Side-chain replacements in a minibinder against an HTH hxlR-type protein

The target is an HTH hxlR-type domain-containing protein from Alphaproteobacteria.

Target sequence: MEATPTNRMKDWKAQASDLSQCPVRQVLDHVSAKWPVLILMELEQGPVRFNALLRALPDISKRMLTQSLRNLERDGIVRREVFDTKPPSVCYSLTELGEGFLPHLLAMVDWAEKGMPHIAAARAAFDRA

Starting binder sequence: MEKEAKKVLKKAYKKLLKEAKEEDKEQVIESFKQAAYALEKSAVPATPKNVEVTVARFIADDFGKETSERYVKALGLEEYYQPPN

Here is the predicted structure of the unmutated complex.
Amino acid sequence: MEATPTNRMKDWKAQASDLSQCPVRQVLDHVSAKWPVLILMELEQGPVRFNALLRALPDISKRMLTQSLRNLERDGIVRREVFDTKPPSVCYSLTELGEGFLPHLLAMVDWAEKGMPHIAAARAAFDRA
Amino acid sequence: MEKEAKKVLKKAYKKLLKEAKEEDKEQVIESFKQAAYALEKSAVPATPKNVEVTVARFIADDFGKETSERYVKALGLEEYYQPPN
């Protein structure tokens, strides 16, 4: 069975009595928000501690970073490790699932960066109309 | 962890211990212990580059801005240093 856009959508609709279980909808929940995307990009090259993530993302609140990391951990994308120090320090890293996901996310980011001039031009034209 | 990556970590550790002020040596030991442990637990490959990035990040987190800049520079890892805001 060859997967095409039409067949894929049809298959998902047939499988799910609850569309919230749709893989596309679930993935979009993870990548549709700014903070999960930026957090995963910060984890690309290895483990990062909580405070280092706060420094790397200066516009995120501590509450928002905590919630975003908890969601990513719950979904098996990020691993959380607690060091037995006083106070305890917490480190985050990508799981195998997260490592496998990141290249696809980076491809979307690359597309967005390259497309930004065209998007900006389109917005300006729209706003003048 | 890759054999070459372990050499990079060990070399950075020895170099920083030699460079560090006496008051900083206990923290240097702890910083590298935690970096090594985190790298062992990570699914991201612990390549030589990723080891250097991780070391620079842990140093930046564990020392004040001026001290961390001095130590990252001493290790030749300025390229990977992300200073506090």
């Amino acid at each position: 069975m060859e997967a095409t856009p039409t067949n894929r959508m049809k298959d998902w609709k047939a499988q799910a009595s609850d569309l919230s279980q749709c893989p596309v909808r679930q993935v979009l929940d993870h990548v549709s928000a700014k903070w999960p995307v930026l957090i995963l990009m910060e984890l690309e090259q290895g483990p990062v501690r909580f405070n280092a993530l706060l420094r790397a993302l200066p516009d995120i609140s501590k509450r928002m970073l905590t919630q975003s990391l908890r969601n990513l951990e719950r979904d098996g994308i990020v691993r959380r490790e607690v060091f037995d120090t006083k106070p305890p320090s917490v480190c985050y890293s990508l799981t195998e699932l997260g490592e496998g996901f990141l290249p696809h996310l980076l491809a979307m980011v690359d597309w967005a960066e390259k497309g930004m001039p065209h998007i900006a031009a389109a917005r300006a034209a729209f706003d003048r109309a | 962890m890759e054999k070459e990556a372990k050499k990079v970590l060990k070399k950075a550790y020895k170099k920083l211990l030699k460079e560090a002020k006496e008051e900083d040596k206990e923290q240097v030991i702890e910083s590298f212990k935690q970096a090594a442990y985190a790298l062992e637990k990570s699914a991201v490959p612990a390549t030589p580059k990723n080891v250097e990035v991780t070391v620079a990040r842990f140093i930046a987190d564990d020392f004040g801005k001026e001290t961390s800049e001095r130590y990252v520079k001493a290790l030749g890892l300025e390229e990977y240093y992300q200073p506090p805001n």

Every structure and binding outcome described here is a computational prediction, not a measurement.

Step 1. N50R is a probable improvement in predicted binding over the starting design. In the binder's third helix, Asn50 only packs against target Gln45. Arginine keeps that contact and reaches target Glu44, forming a salt bridge and a hydrogen bond to its backbone, which plausibly explains the gain. Elsewhere, binder Arg57 gains a hydrogen bond to the target's Gly46 backbone, while binder Val44 and Pro84 lose some packing. The variant becomes the baseline, the best design so far, on which further replacements are made.

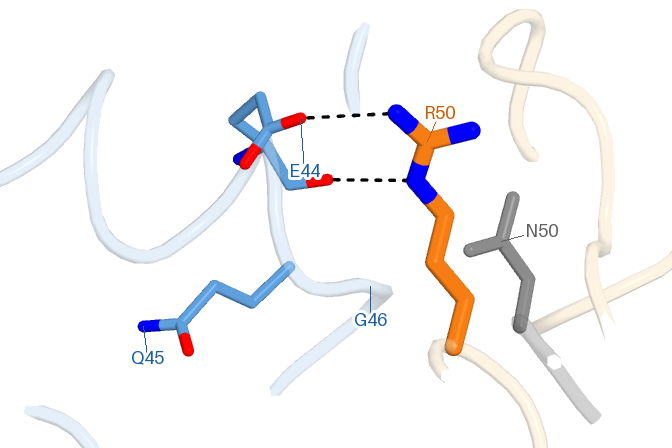
N50R beside target Glu44, Gln45 and Gly46, with the old side chain in gray, the new one in orange and target residues in blue. Here and below, any dashes link polar atoms that lie close in one sampled model; some don't hold up in repeat predictions, and the text doesn't count them.

Step 2. The sequence containing D61S is predicted to bind far more loosely than the baseline. Binder Asp61, in the third helix, lies against target Arg49 and forms salt bridges with both Arg49 and Arg55. Serine retains only a hydrogen bond to Arg55. A short, neutral side chain cannot balance these positive charges, which is the likely source of the loss. Asp61 stays.

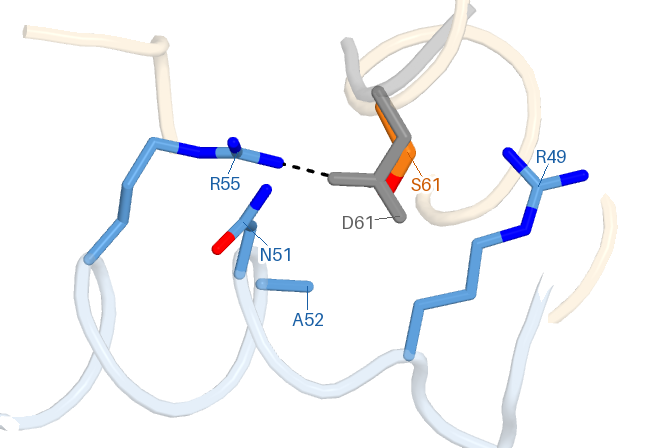
D61S with target Arg49, Asn51, Ala52 and Arg55.

Step 3. The F58E variant is expected to associate with the target much less readily than the baseline. Phe58, also in the binder's third helix, packs against target Arg49. Glutamate might seem a natural partner for arginine, but the variant yields no reliable model of the complex. The aromatic surface appears to matter more than an added negative charge, and Phe58 is kept.

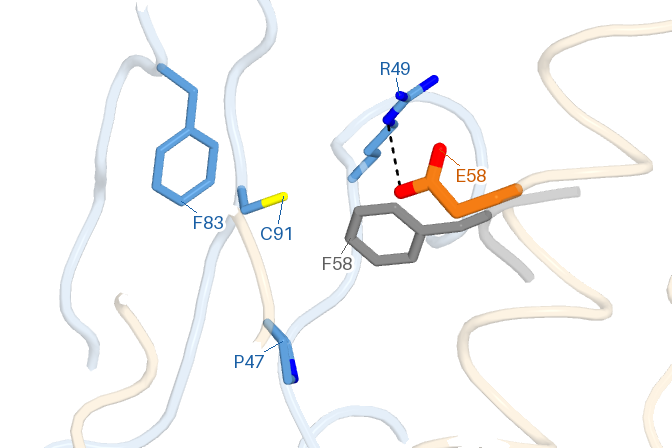
F58E near target Pro47, Arg49, Phe83 and Cys91.

Step 4. With A43I in place, the binder is predicted to underperform the baseline. Ala43 sits in the loop between the binder's second and third helices, where its backbone hydrogen-bonds to that of target Leu94 and it packs against Thr95 and Glu96. Isoleucine gives up these contacts and rests against target Arg79 instead. The larger, branched side chain probably keeps the loop from approaching as closely, and it is not adopted.

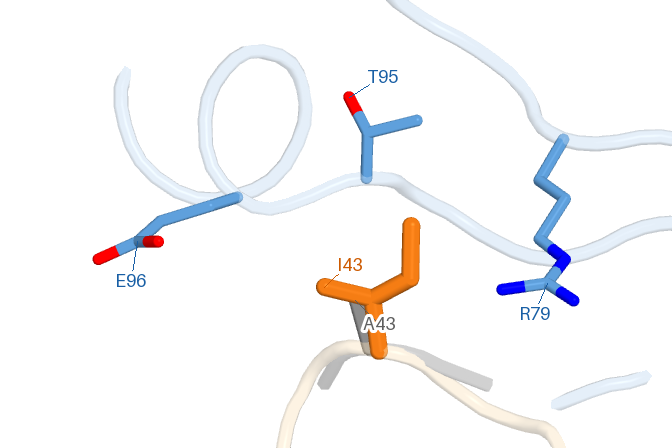
A43I with target Arg79, Thr95 and Glu96, the old binder superimposed on the new pose.

Step 5. Q82F is probably a wash for predicted binding. Gln82, in the loop near the binder's C terminus, hydrogen-bonds through its backbone to target Arg55 and packs against Ala56. Phenylalanine does the same. A backbone bond need not depend on the side chain, and the ring finds no new partner, which may explain the tolerance. The baseline is unchanged.

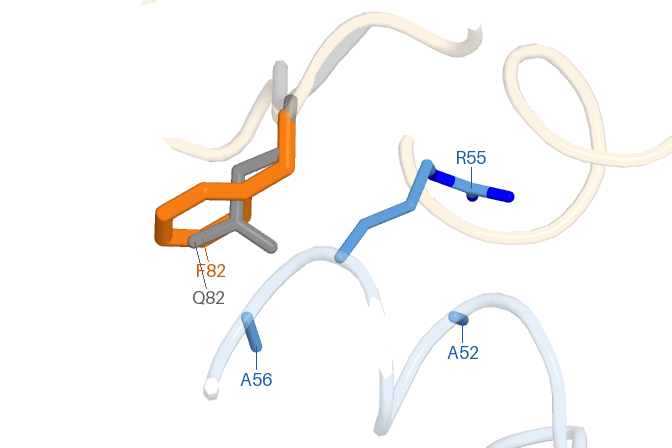
Q82F beside target Ala52, Arg55 and Ala56.

Step 6. The sequence containing F58Q is predicted to bind much more loosely. Glutamine replaces the ring lying against target Arg49 with a neutral, polar side chain, and the binder can no longer be placed with confidence. Since glutamine carries no charge, the result of F58E is unlikely to reflect charge alone. Phe58 remains.

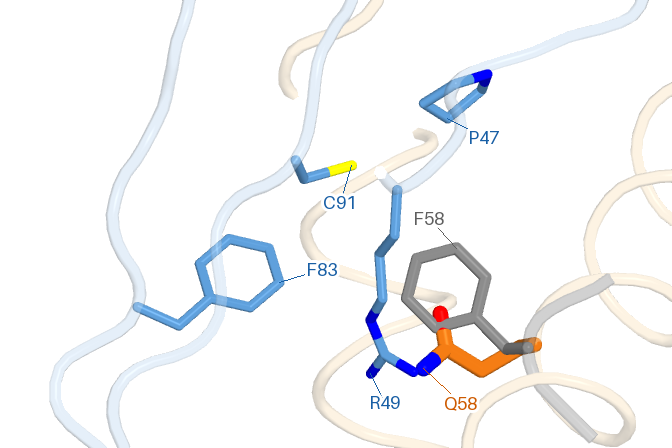
F58Q superimposed on the earlier design's pose, with target Pro47, Arg49, Phe83 and Cys91.

Step 7. The F58D variant is modelled as associating far less readily than the baseline. Aspartate is short, charged and a poor helix former, with little surface to lay against target Arg49. No dependable bound arrangement emerges, again suggesting a need for the large nonpolar side chain, and the variant is set aside.

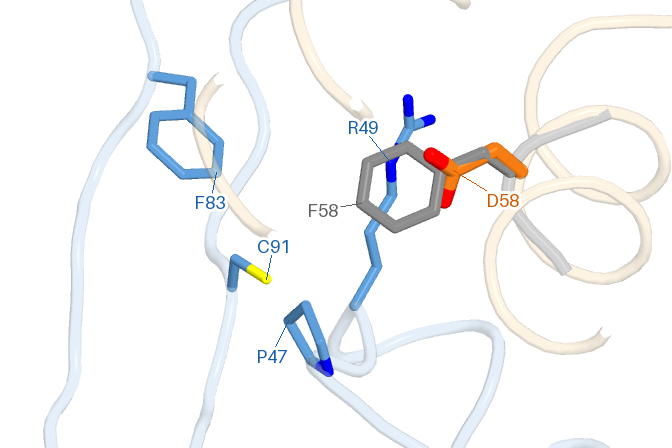
F58D near target Pro47, Arg49, Phe83 and Cys91.

Step 8. With D62Q in place, the binder is predicted to fall far short of the baseline. Asp62, in the binder's third helix, forms a salt bridge with target Arg49, whereas neutral glutamine only grazes that residue. The binder also loses the packing of Leu39 on target Pro47 and the backbone bond from Ala43 to target Leu94. Despite new contacts from binder Phe58, the missing charge appears costly, and Asp62 is retained.

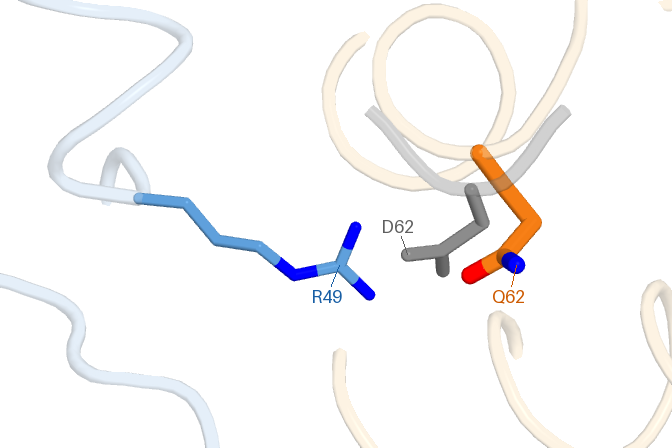
D62Q and target Arg49.

Step 9. Q34I probably makes little difference to predicted binding. Gln34, in the binder's second helix, hydrogen-bonds to target Arg49 and Ser89 and packs against Phe83. Isoleucine cannot make those bonds, but it keeps Phe83 and adds Thr85, so nonpolar packing may compensate. Binder Arg50 also switches its salt bridge from target Glu44 to Glu99, and binder Ala43 loses its bond to target Leu94, so these shifts need not signal a poorer design. The baseline keeps Gln34.

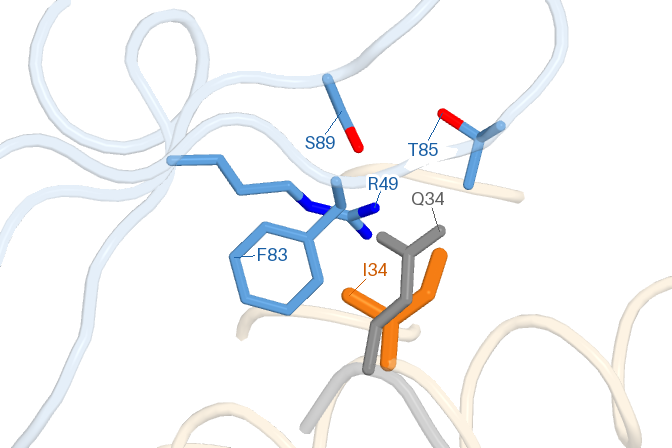
Q34I with target Arg49, Phe83, Thr85 and Ser89.

Step 10. The sequence containing L39I is expected to bind more loosely than the baseline. Leu39, in the binder's second helix, packs against target Pro47, which isoleucine scarcely reaches. The hydrogen bond from binder Gln34 to target Ser89 disappears too. The two side chains are equal in size, so the cause is probably shape, with isoleucine branching closer to the backbone. Leu39 stays.

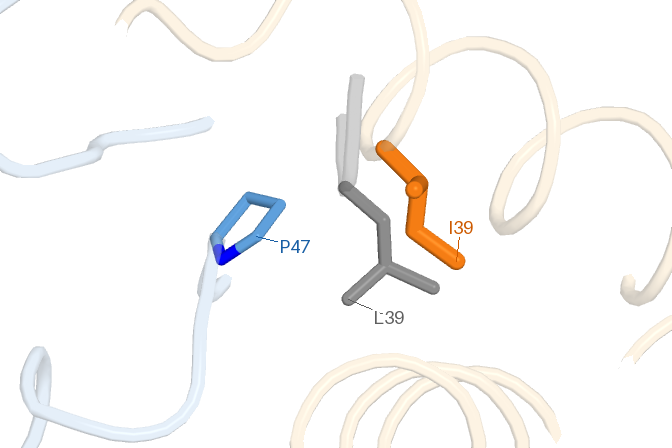
L39I and target Pro47.

Step 11. The A43V variant is predicted to associate less readily than the baseline. Valine in this binder loop still packs against target Thr95, but loses alanine's contact with Glu96 and its backbone bond to Leu94. Neighbouring binder Val44 also leaves Leu94, as it does with A43I. Both results suggest that the site has little room for a branched side chain, and alanine is kept.

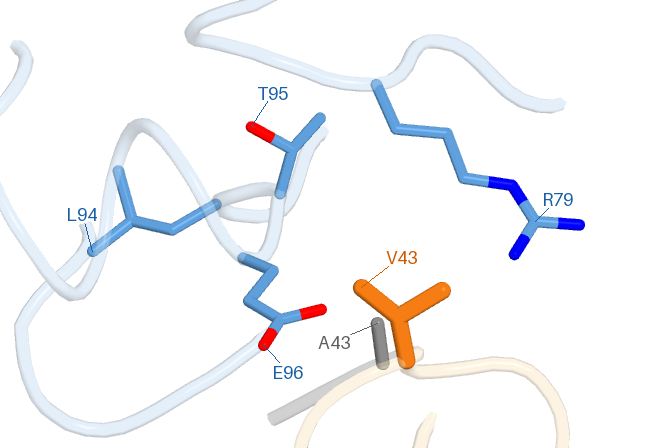
A43V with target Arg79, Leu94, Thr95 and Glu96, the old binder superimposed on the new pose.

Step 12. With A38V, A43G and T54V in place, the binder is predicted to trail the baseline. In its second helix, Val38 extends alanine's packing on target Pro47 to Phe83 and Cys91. In the loop, Gly43 loses the bond to target Leu94 and only brushes Arg79 and Glu96. In the third helix, Val54 packs against target Gly46 rather than Pro47, and binder Leu39 leaves Pro47 as well. The losses may outweigh the added packing, but no single replacement can be blamed, and none is carried forward.

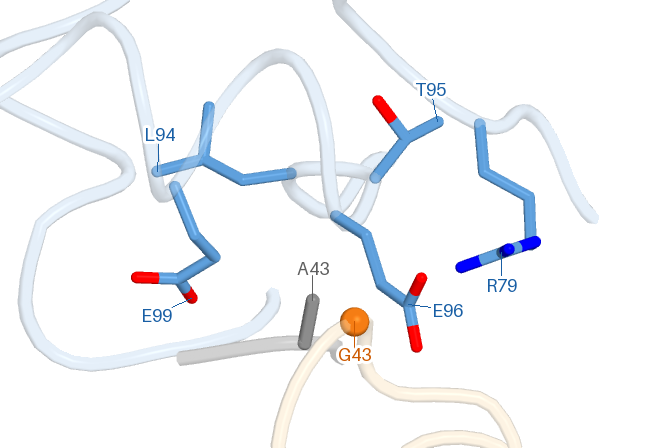
A43G with target Arg79, Leu94, Thr95, Glu96 and Glu99.

Step 13. D62E is a probable impairment of predicted binding. Glutamate preserves the salt bridge to target Arg49, so the local contact does not explain the result. Binder Arg57 and Gln82 both lose backbone hydrogen bonds to target Arg55, perhaps because the longer side chain shifts the binder. The penalty is smaller than for D62Q, suggesting that charge matters most and length also counts. Asp62 remains.

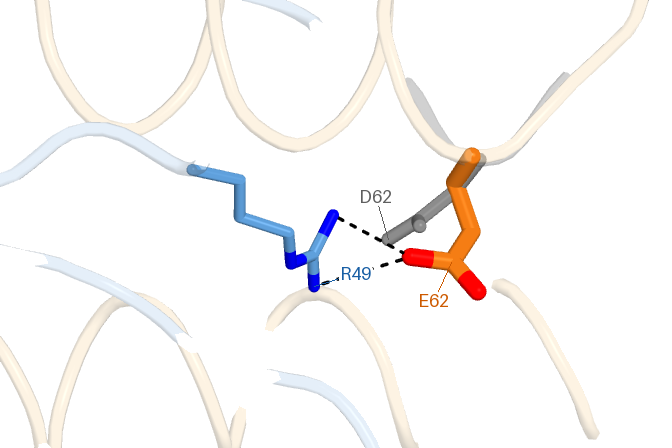
D62E and target Arg49.

Step 14. The sequence containing Q34D, D61Y and D62N is predicted to bind far more loosely. These replacements alter the binder's polar partners for target Arg49 all at once, and no credible pose is found. Removing the negative charges at positions 61 and 62 is a plausible cause, given D61S and D62Q, although the individual effects cannot be separated. The baseline stands.

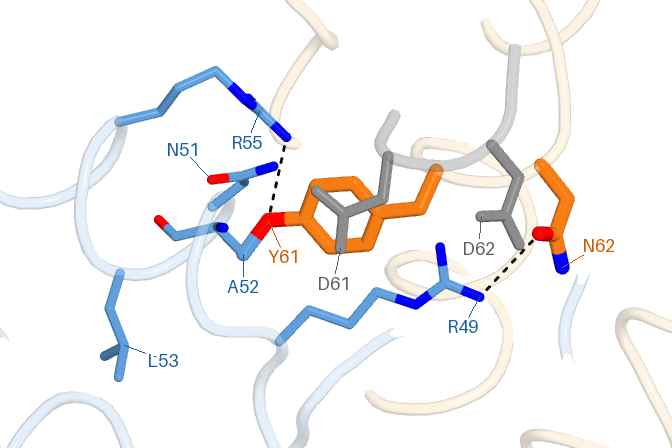
D61Y and D62N with target Arg49, Asn51, Ala52, Leu53 and Arg55.

Step 15. The variant carrying A35I, V53I and Q82I is predicted to associate more readily than the baseline. Position 35, in the binder's second helix, has no persistent target contact before or after. In the third helix, Ile53 packs against target Gln45, which valine only skims. Ile82 keeps the backbone bond to target Arg55 and the contact with Ala56, and adds packing on Arg55. Binder Glu30 also comes to rest on target Thr85, while binder Arg57 loses its backbone bond to Arg55. Fuller packing may explain the gain, but it belongs to the set as a whole. All three replacements enter the new baseline.

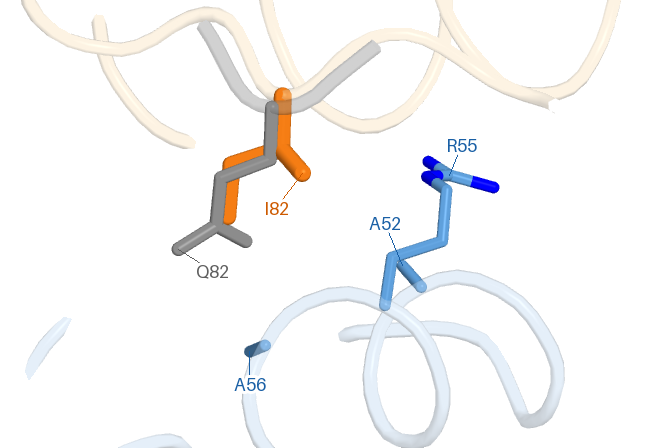
Q82I beside target Ala52, Arg55 and Ala56.

Step 16. With F58P in place, the binder is expected to do far worse than the new baseline, in which Phe58 packs against target Arg49 and Cys91. The complex cannot be modelled confidently. Proline removes the aromatic ring, as every other replacement here does, and may also distort the binder's third helix. It is discarded.

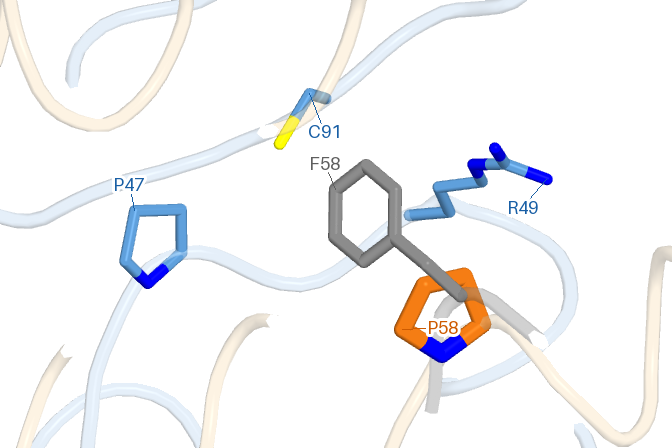
F58P near target Pro47, Arg49 and Cys91.

Step 17. Q34A, S42H and I82V together probably cause a large impairment of predicted binding. Binder Ala34 loses glutamine's hydrogen bonds to target Arg49 and Ser89 and, unlike isoleucine, offers little packing in return. In the binder's loops, His42 packs against target Pro47, which serine hardly contacts, while Val82 has no lasting hold on target Arg55 or Ala56. The smaller side chains at 34 and 82 may account for the decline, though neither is tested alone. The set is not adopted.

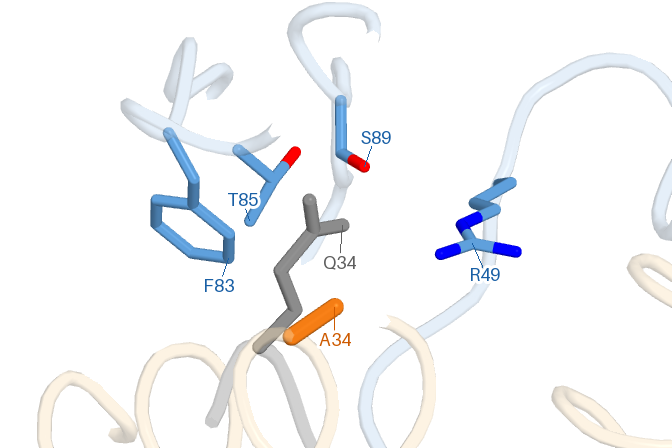
Q34A with target Arg49, Phe83, Thr85 and Ser89.

Step 18. The sequence containing R57P is predicted to bind much more loosely than the baseline. From the binder's third helix, Arg57 hydrogen-bonds to the backbone of target Glu42, Gly46 and Pro47, forms a salt bridge with Glu42 and packs against Val48. Proline makes only a backbone hydrogen bond to target Arg55. Both the lost network and strain in the helix could contribute, and Arg57 is retained.

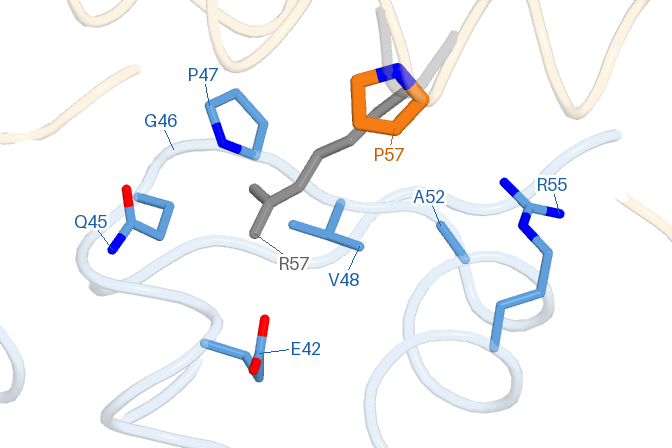
R57P with target Glu42, Gln45, Gly46, Pro47, Val48, Ala52 and Arg55.

The best design overall is the baseline from step 15, carrying A35I, N50R, V53I and Q82I. It is predicted to bind far better than the starting design, with a confidently modelled interface.

Final binder sequence: MEKEAKKVLKKAYKKLLKEAKEEDKEQVIESFKQIAYALEKSAVPATPKRVEITVARFIADDFGKETSERYVKALGLEEYYIPPN

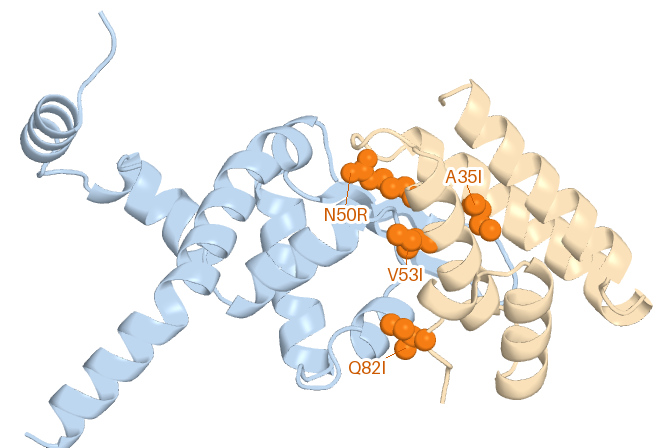
The final complex, with the target in pale blue, the binder in pale orange and side chains that differ from the start as orange spheres.

The predictions favor a binder whose third helix complements the target's charges. Target Arg49 and Arg55 are best met by aspartates at binder positions 61 and 62, with the aromatic ring of Phe58 against target Arg49 and Cys91. Arginines at binder positions 50 and 57 suit target Glu44 and Glu42 and the nearby backbone.

Around this core, the models favor well-fitted packing: binder Leu39 against target Pro47, and a small alanine at 43 that lets the loop meet target Leu94. Position 34 accepts either hydrogen-bonding glutamine or nonpolar isoleucine beside target Phe83. Position 82 tolerates glutamine or phenylalanine, while isoleucines at 35, 53 and 82 are favored as a group.

The changes predicted to be most harmful are removing the charge at 61 or 62, giving up the ring at 58, and placing proline at 57. Lengthening Asp62 to glutamate, or introducing a side chain branched close to the backbone at 39 or 43, carries a smaller but clear predicted cost.